The target was a DUF4142 domain-containing protein.

Target sequence: MGPAEFVKQAAATNEFEILSAELALKRSEDEQVTAFARTMLDDYKRAQGQLTDAAEADSIAMVMELSMEQKQTLTALEQAEQSQFDAAYMSSQMKAHDQAIRLLGAYADHGPAGSLKTYAIANYPLVRMHKVSAQSQTNP

Starting binder sequence: SLREELREELEDIAEEFGASLEELIDILEEAMEEARRRAEEVRREAGPGYDLDELALAFFADDVEERDPALDPIVDRLIARGQRVLERRRARR

The two are predicted to dock like this:
């Protein structure tokens, strides 16, 4: 995977997490879900800034475009019944984090040297830690 | 220090899994020292935008999981406690 494609996918991952966390903070009445969403919002906003800086350092244009799957998930969350929202959000978090782990892990291992590779190395273990947190809430 | 902040949790975990407290502490301290070294290297390369303690916690979780999966319940408890400490530090700022 080249650096431009990595930036596009990483930026979309971060934006999806930001948008879905904002929905959860608005819709959820569960303190554990809102605490998780607050952490996601703060961390992925920081990650998006870090990605922007790394892309600039490597002279790669910052391009953000959500995937069709990400758009469909956000629409489904927006339209979810109140009783279904928390489960839908946490399920989306498990899937999204699995995808992010694969993306960051592959680029950390095989990406060209540069600031974008350092971004992937730094964020890989953080995203893994977030998945563990999401698992503890969806599978007691 | 990890030992001091998590002493009660570590004593409970050691008793539960039949390990001596000293053996458990040695394993966890080695993992944390390695995690700290990795976190410091990444921060040196990537700059001050990365929280050193957060990176160290994340690398610690990753490293201990790779060393011995039987320690996953112990690691999960330590990670959860570390995350609460970081959240309290963020809230005070």
């Amino acid at each position: 995977m080249g650096p431009a494609e990595f930036v596009k996918q990483a930026a979309a991952t971060n934006e999806f997490e930001i948008l879905s966390a904002e929905l959860a903070l608005k819709r959820s009445e569960d303190e554990q879900v809102t605490a998780f969403a607050r952490t996601m919002l703060d961390d992925y906003k920081r990650a998006q800034g870090q990605l922007t800086d790394a892309a600039e350092a490597d002279s790669i244009a910052m391009v953000m475009e959500l995937s069709m799957e990400q758009k469909q998930t956000l629409t489904a969350l927006e339209q979810a019944e109140q009783s279904q929202f928390d489960a839908a959000y946490m399920s989306s978090q498990m899937k999204a984090h699995d995808q992010a782990i694969r993306l960051l892990g592959a680029y950390a291992d095989h990406g060209p040297a540069g600031s974008l590779k350092t971004y992937a190395i730094a964020n890989y273990p953080l995203v893994r830690m977030h998945k563990v947190s999401a698992q503890s809430q969806t599978n007691p | 220090s990890l030992r001091e902040e998590l002493r009660e949790e570590l004593e409970d975990i050691a008793e539960e899994f039949g390990a001596s407290l000293e053996e458990l502490i040695d394993i966890l301290e080695e993992a944390m020292e390695e995690a700290r070294r990795r976190a410091e290297e990444v921060r040196r390369e990537a700059g001050p935008g990365y929280d050193l303690d957060e990176l160290a916690l994340a690398f610690f979780a990753d490293d201990v999981e790779e060393r011995d999966p039987a320690l996953d319940p112990i690691v999960d408890r330590l990670i959860a406690r570390g995350q609460r400490v970081l959240e309290r530090r963020r809230a005070r700022r």

All structures and outcomes below were computed, and none was measured in the laboratory.

## Step 1: D68L

Binder Asp68 lay in a loop of the starting design, which had no reliable placement on the target. With leucine, the design ranked about the same. It still could not be placed, and the starting design remained the incumbent.

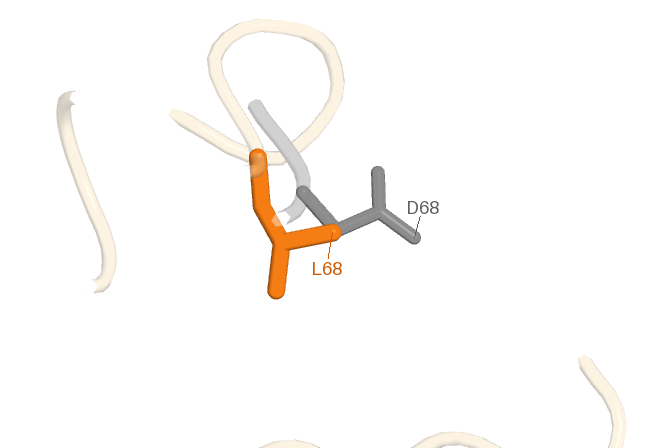
D68L, with no target residue near enough to draw; close-ups show old side chains in gray, new ones in orange and target residues in blue. Throughout, dashed lines are the polar contacts of just the one model drawn; the text counts only contacts that most of the models share.

## Step 2: V85L

Binder Val85, in helix 4, likewise had no assignable contacts. Leucine left the ranking essentially unchanged and was not kept. The slightly larger side chain produced no defined binding mode.

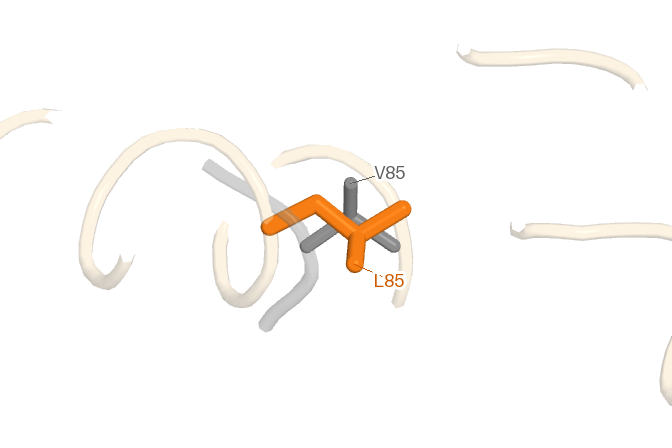
V85L, with no target residue within drawing distance.

## Step 3: L57Q/E65I/E66R/D76H

Binder Leu57, Glu65 and Glu66 in helix 3 and Asp76 in helix 4, none with established contacts, were replaced together. The modelled interface improved, and this variant became the incumbent.

The binder now adopted a defined position: Gln57 rested against target Met129, Ile65 grazed target Arg128 and His76 met target Ser136, while Arg66 had no consistent partner. Removing acidic side chains may have suited the partly nonpolar target surface, but no single replacement could be credited.

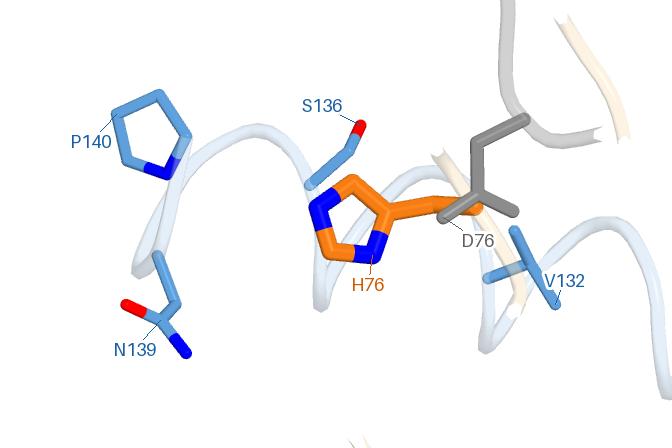
D76H with target Val132, Ser136, Asn139 and Pro140.

## Step 4: A58W/D62W/I65E/I79F

In helix 3, binder Ala58 lay against target Pro125 and Met129, and Ile65 brushed target Arg128. Binder Asp62 formed a salt bridge with that arginine and both contacted and hydrogen-bonded to target Tyr124. In helix 4, binder Ile79 touched target Val132.

The variant ranked far lower and was discarded. It had no reliable placement, plausibly because aromatic bulk crowded the interface while the salt bridge was removed.

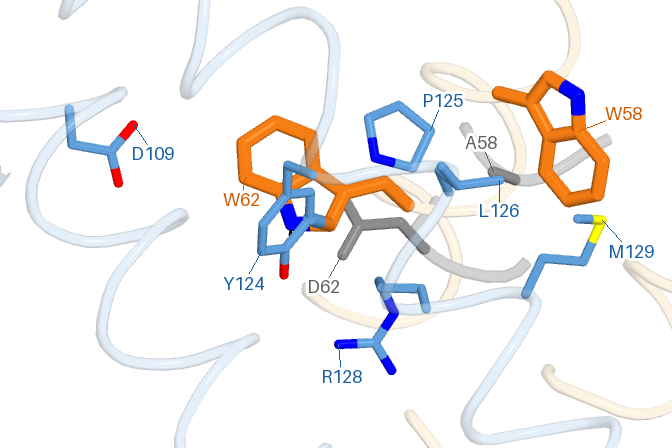
A58W/D62W with target Tyr124, Pro125, Leu126, Arg128 and Met129.

## Step 5: A58Y

Binder Ala58, facing target Pro125 and Met129, was changed alone. Tyrosine was predicted to diminish binding greatly and was rejected. The binding mode became undefined, suggesting that helix 3 approached the target too closely here to admit a ring.

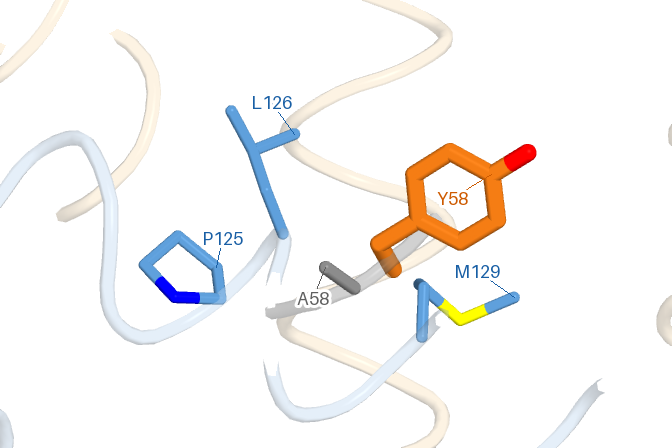
A58Y, laid onto the earlier design's pose, with target Pro125, Leu126 and Met129.

## Step 6: V42I/E54R

Binder Val42 in helix 2 contacted target Ala122, and binder Glu54 in helix 3 contacted target Leu126. The variant was predicted to bind much more tightly and became the incumbent.

Arg54 kept the contact with target Leu126 and added a salt bridge to target Asp43, although it also approached the like-charged target Arg46. Ile42 only skimmed target Thr118, Ile121 and Ala122, and the backbone of binder Gly49 gained a hydrogen bond to target Gln50. Charge reversal beside target Asp43 was an attractive explanation, but neither replacement was tested alone.

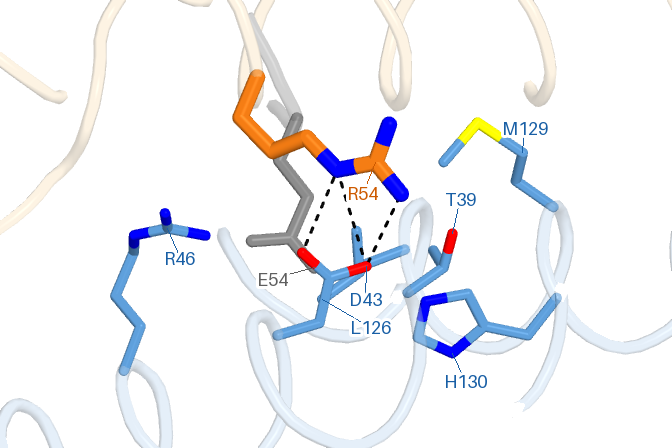
E54R, with the old binder laid onto the new pose, near target Asp43, Arg46 and Leu126.

## Step 7: F59I

Binder Phe59 in helix 3 lay against target Pro125. With isoleucine the modelled interaction got weaker, and phenylalanine was retained.

Ile59 still touched the proline, and binder Ile42 settled against target Ala122, so lost contacts did not explain the decline. A flat aromatic face may complement the proline ring better than a branched side chain does.

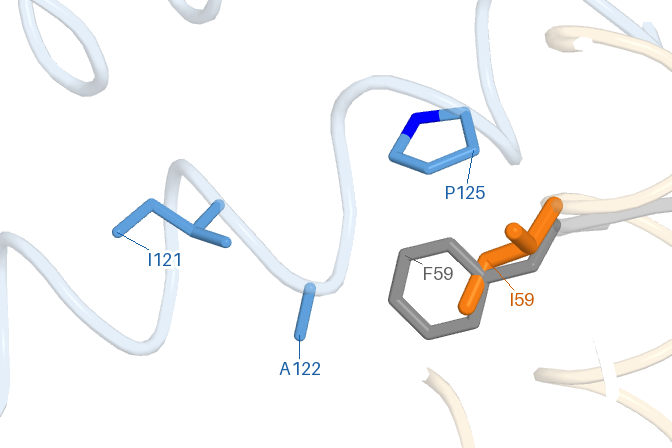
F59I with target Ile121, Ala122 and Pro125.

## Step 8: L55W/I65E

In helix 3, binder Leu55 contacted target Ala122, while Ile65 now rested on target Arg128 and Val132. The modelled interface deteriorated sharply, and the incumbent stood.

No dependable placement remained. Tryptophan may have been too large, or glutamate a poor neighbour for target Val132 despite the nearby arginine; these effects could not be separated.

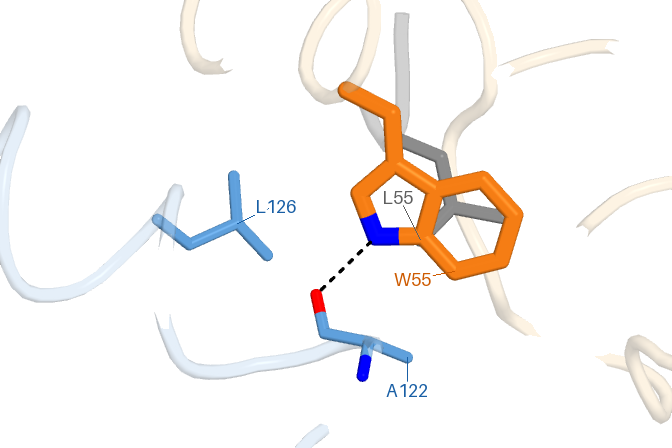
L55W with target Ala122 and Leu126.

## Step 9: I42T/A46S/F59Y/D62N

In helix 2, binder Ile42 lightly touched target Thr118, Ile121 and Ala122, and binder Ala46 grazed the same threonine. Binder Phe59 and Asp62 both met target Pro125, with Asp62 also paired to target Arg128.

This combination ranked far lower and was dropped. The complex was no longer well defined. Asparagine could not form the salt bridge, and the added hydroxyl groups may have disturbed nonpolar packing.

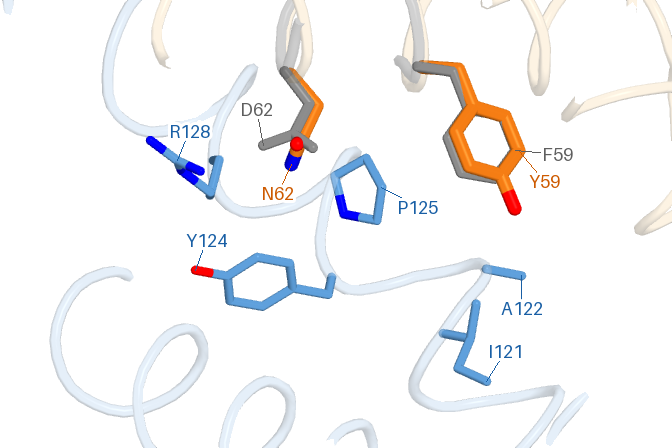
F59Y/D62N, laid onto the earlier design's pose, with target Ile121, Ala122, Tyr124, Pro125 and Arg128.

## Step 10: Y50W/D62E

Binder Tyr50, in a loop, lay against target Gln50 and Ala122, while binder Asp62 contacted target Pro125 and paired with target Arg128. The two replacements were predicted to diminish binding severely, and neither was kept.

Although aromatic character and charge were preserved, the binder could not be placed reliably. At least one of these sites probably had little tolerance for a larger side chain.

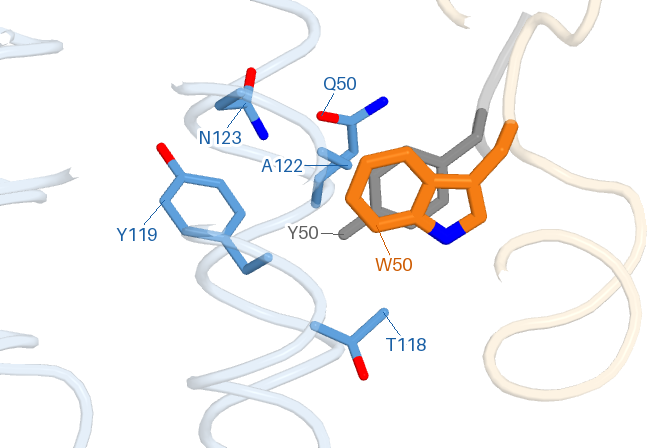
Y50W with target Gln50, Thr118, Tyr119, Ala122 and Asn123.

## Step 11: D62G

Binder Asp62, beside target Pro125 and Arg128, was replaced alone. The modelled interaction became much weaker, leaving the incumbent in place.

The defined binding mode disappeared. This was consistent with an important salt bridge, although glycine also removes packing and can destabilize a helix.

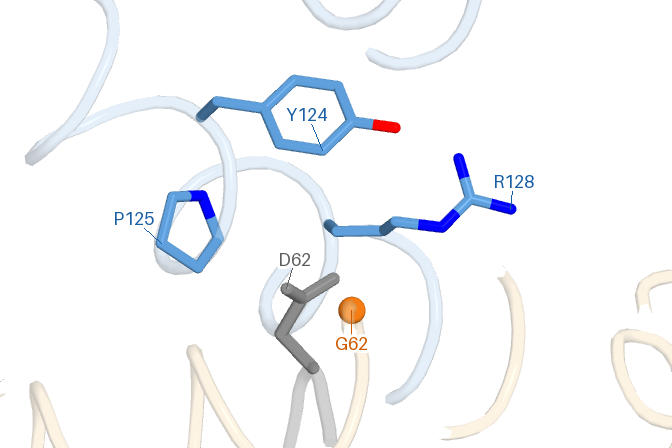
D62G with target Tyr124, Pro125 and Arg128.

## Step 12: I42L/R54Y/A61S/R66T

Binder Ile42 skimmed target Thr118, Ile121 and Ala122, and binder Arg54 paired with target Asp43, close to target Arg46 and Leu126. In helix 3, binder Ala61 touched target Met129, and Arg66 sat near target Arg128. The variant ranked far lower and was set aside.

Leu42 contacted target Ala122, Ser61 stayed against target Met129, and Thr66 grazed target Arg128. Tyr54 lay against target Asp43, Arg46 and Leu126, hydrogen-bonding to the charged pair. These contacts did not readily explain the decline; loss of the salt bridge, or a hydroxyl beside the methionine, may have contributed.

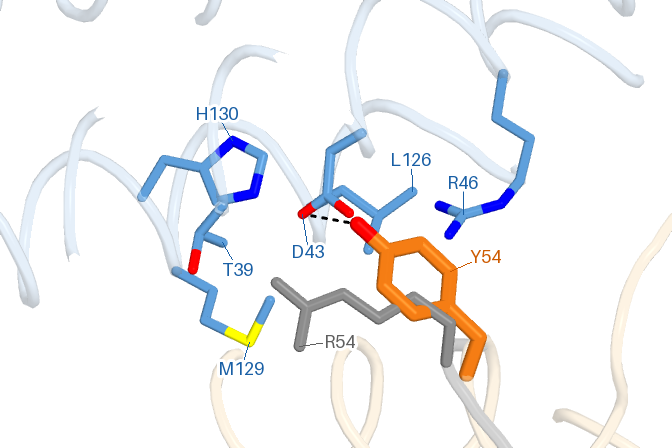
R54Y with target Asp43, Arg46, Leu126 and Met129.

## Step 13: Q83L

Binder Gln83 in helix 4 made only marginal contact with target Met129. Leucine was predicted to boost binding, and the variant became the incumbent.

Leu83 fitted against the methionine. Exchanging a polar amide for hydrocarbon probably gave that hydrophobic side chain a better partner.

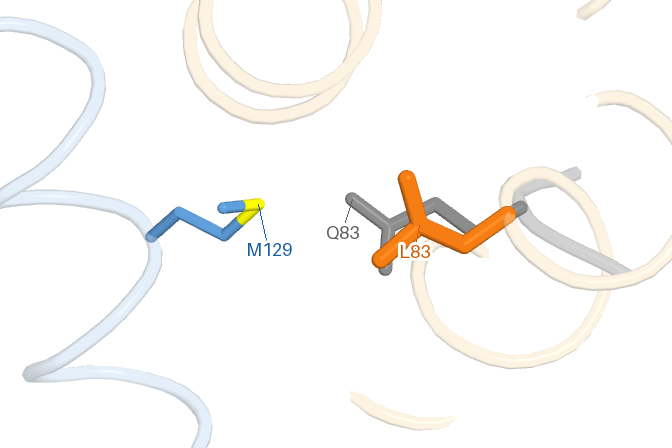
Q83L with target Met129.

## Step 14: Y50W/R54N/A58V/H76L

Binder Tyr50 contacted target Gln50 and Ala122, and binder Arg54 paired with target Asp43 near target Arg46. Binder Ala58 faced target Pro125 and Leu126, and binder His76 met target Ser136. The modelled interface deteriorated greatly, so none of the replacements was carried forward.

The variant had no trustworthy placement. Loss of the salt bridge and added bulk at binder positions 50 and 58 were all plausible causes.

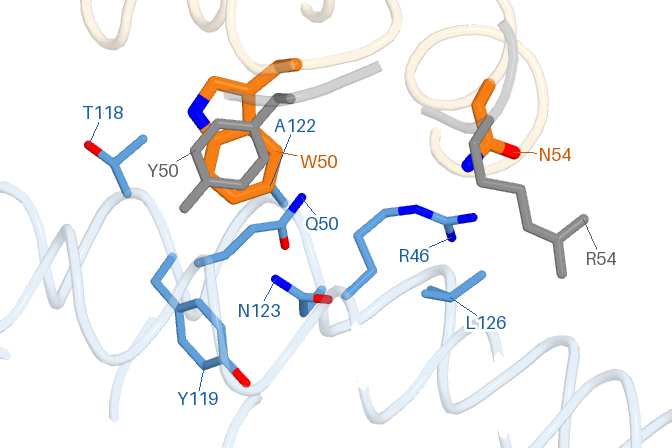
Y50W/R54N with target Arg46, Gln50, Ala122 and Leu126.

## Step 15: E45G/I65Y

Binder Glu45 in helix 2 brushed target Thr118, and binder Ile65 lay against target Arg128 and Val132. Predicted to bind far more weakly, the variant was rejected.

Gly45 had no stable contact, and Tyr65 retained only the arginine. Binder His76 shifted from target Ser136 to Val132. The tyrosine may have rearranged this end of the interface, or glycine may have loosened helix 2.

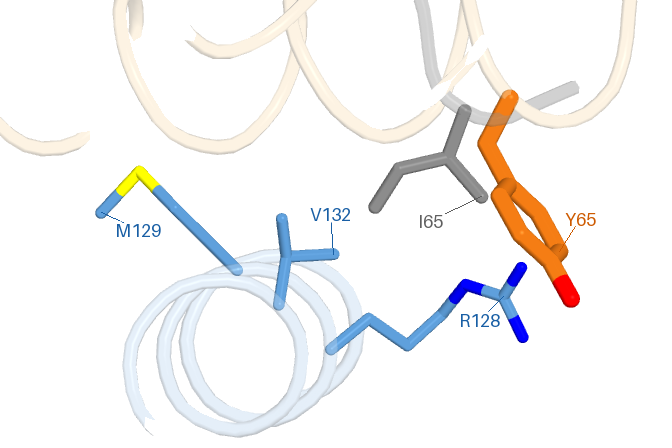
I65Y with target Arg128, Met129 and Val132.

## Step 16: L83R

Binder Leu83 rested against target Met129. With arginine the design ranked far lower, and leucine was retained.

The binder lost its defined position. Together with the earlier comparison to glutamine, this suggested that the site preferred a nonpolar side chain and tolerated a long, charged one poorly.

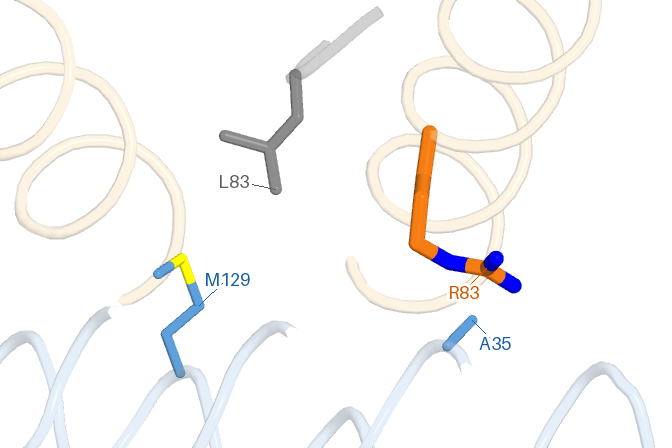
L83R, laid onto the earlier design's pose, with target Ala35 and Met129.

## Step 17: A58E

Binder Ala58 sat against target Pro125 and Leu126. Glutamate made the modelled interaction much weaker and was not adopted.

Glu58 touched only the leucine. Binder Leu83 separated from target Met129, while binder Arg54 came against target Arg46. As with tyrosine, the larger side chain probably obstructed close approach, here with the added cost of a charge on a nonpolar surface.

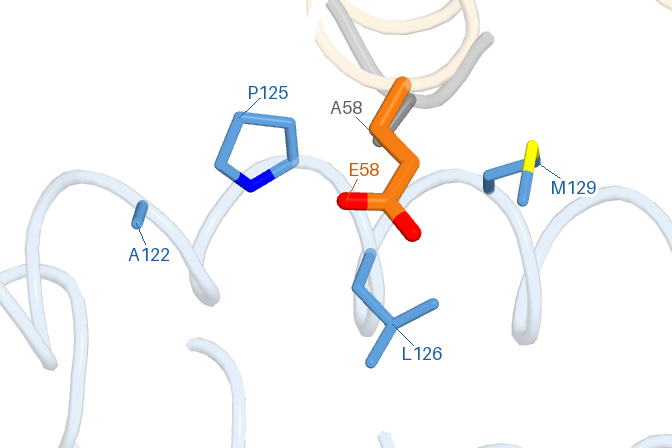
A58E with target Ala122, Pro125, Leu126 and Met129.

## Step 18: G49Y/D62N

Binder Gly49, in a loop, now only grazed target Gln50, and binder Asp62 contacted target Pro125 and paired with target Arg128. The modelled interface deteriorated markedly, and the incumbent was unchanged.

Tyr49 reached target Gln50 and Asp53. Asn62 kept the proline contact but lacked the salt bridge, and binder His76 left target Ser136. The missing charge was a likely cause, although replacing a loop glycine could also have strained the backbone.

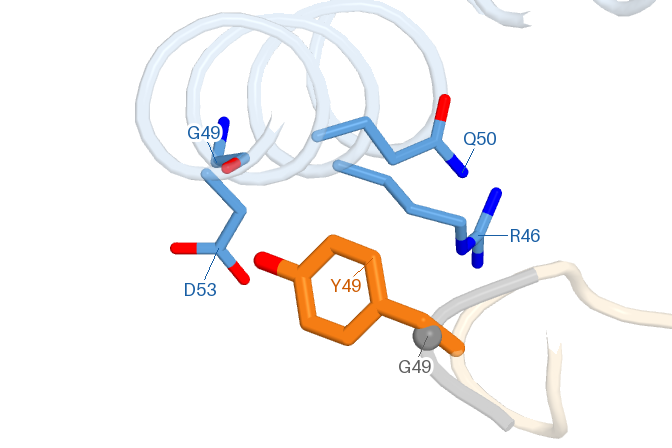
G49Y with target Arg46, Gly49, Gln50 and Asp53.

## Step 19: R66F/I79L

Binder Arg66 lay near the like-charged target Arg128, and binder Ile79 contacted target Val132. The pair was predicted to diminish binding substantially and was discarded.

Phe66 lay against target Arg128, but binder Ile65 lost that contact. Leu79 only skimmed target Val132, and binder His76 detached from target Ser136. Disturbed packing apparently outweighed any relief of charge repulsion.

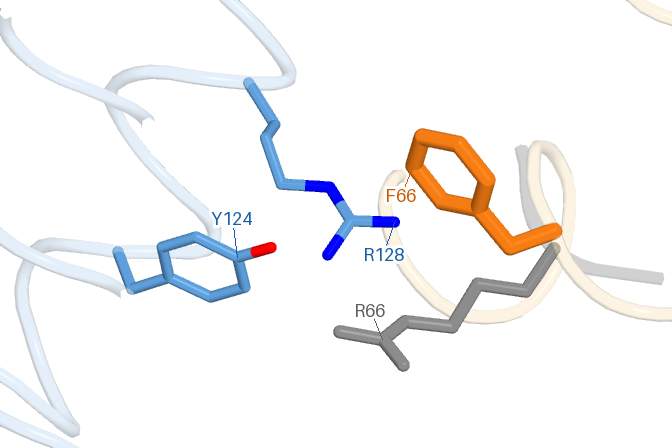
R66F with target Tyr124 and Arg128.

## Final design and target preferences

The best design came from step 13 and carried V42I/E54R/L57Q/E65I/E66R/D76H/Q83L. It ranked far higher than the starting design and had a confidently predicted interface.

Final binder sequence: SLREELREELEDIAEEFGASLEELIDILEEAMEEARRRAEEIRREAGPGYDLDRLAQAFFADDVIRRDPALDPIVHRLIARGLRVLERRRARR

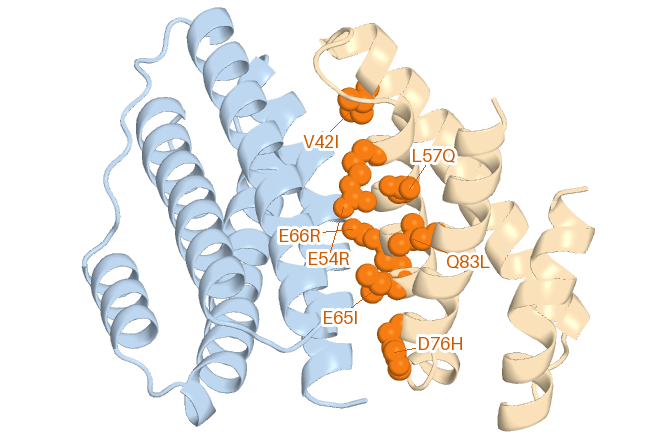
The final complex, with the target in pale blue, the binder in pale orange and side chains differing from the start as orange spheres.

The predictions favored close, largely nonpolar packing of binder helices 3 and 4 along the target surface from Ala122 to Ser136. Single replacements gave the clearest preferences: a small alanine at binder position 58 against target Pro125 and Leu126, phenylalanine at 59 against target Pro125, aspartate at 62 paired with target Arg128, and leucine at 83 against target Met129.

Evidence from combined replacements also favored arginine at binder position 54 opposite target Asp43, and isoleucines at 65 and 79 against target Val132. The remaining contacts were made by binder Tyr50 with target Gln50 and Ala122, Leu55 with target Ala122, Ile42 with target Thr118, Ala61 with target Met129, and His76 with target Ser136.

The predictions disfavored bulk or charge at binder position 58, polar or charged side chains at 83, and variants lacking either salt bridge. Larger aromatic residues elsewhere in the interface appeared only in lower-ranked combinations, even when they made new contacts.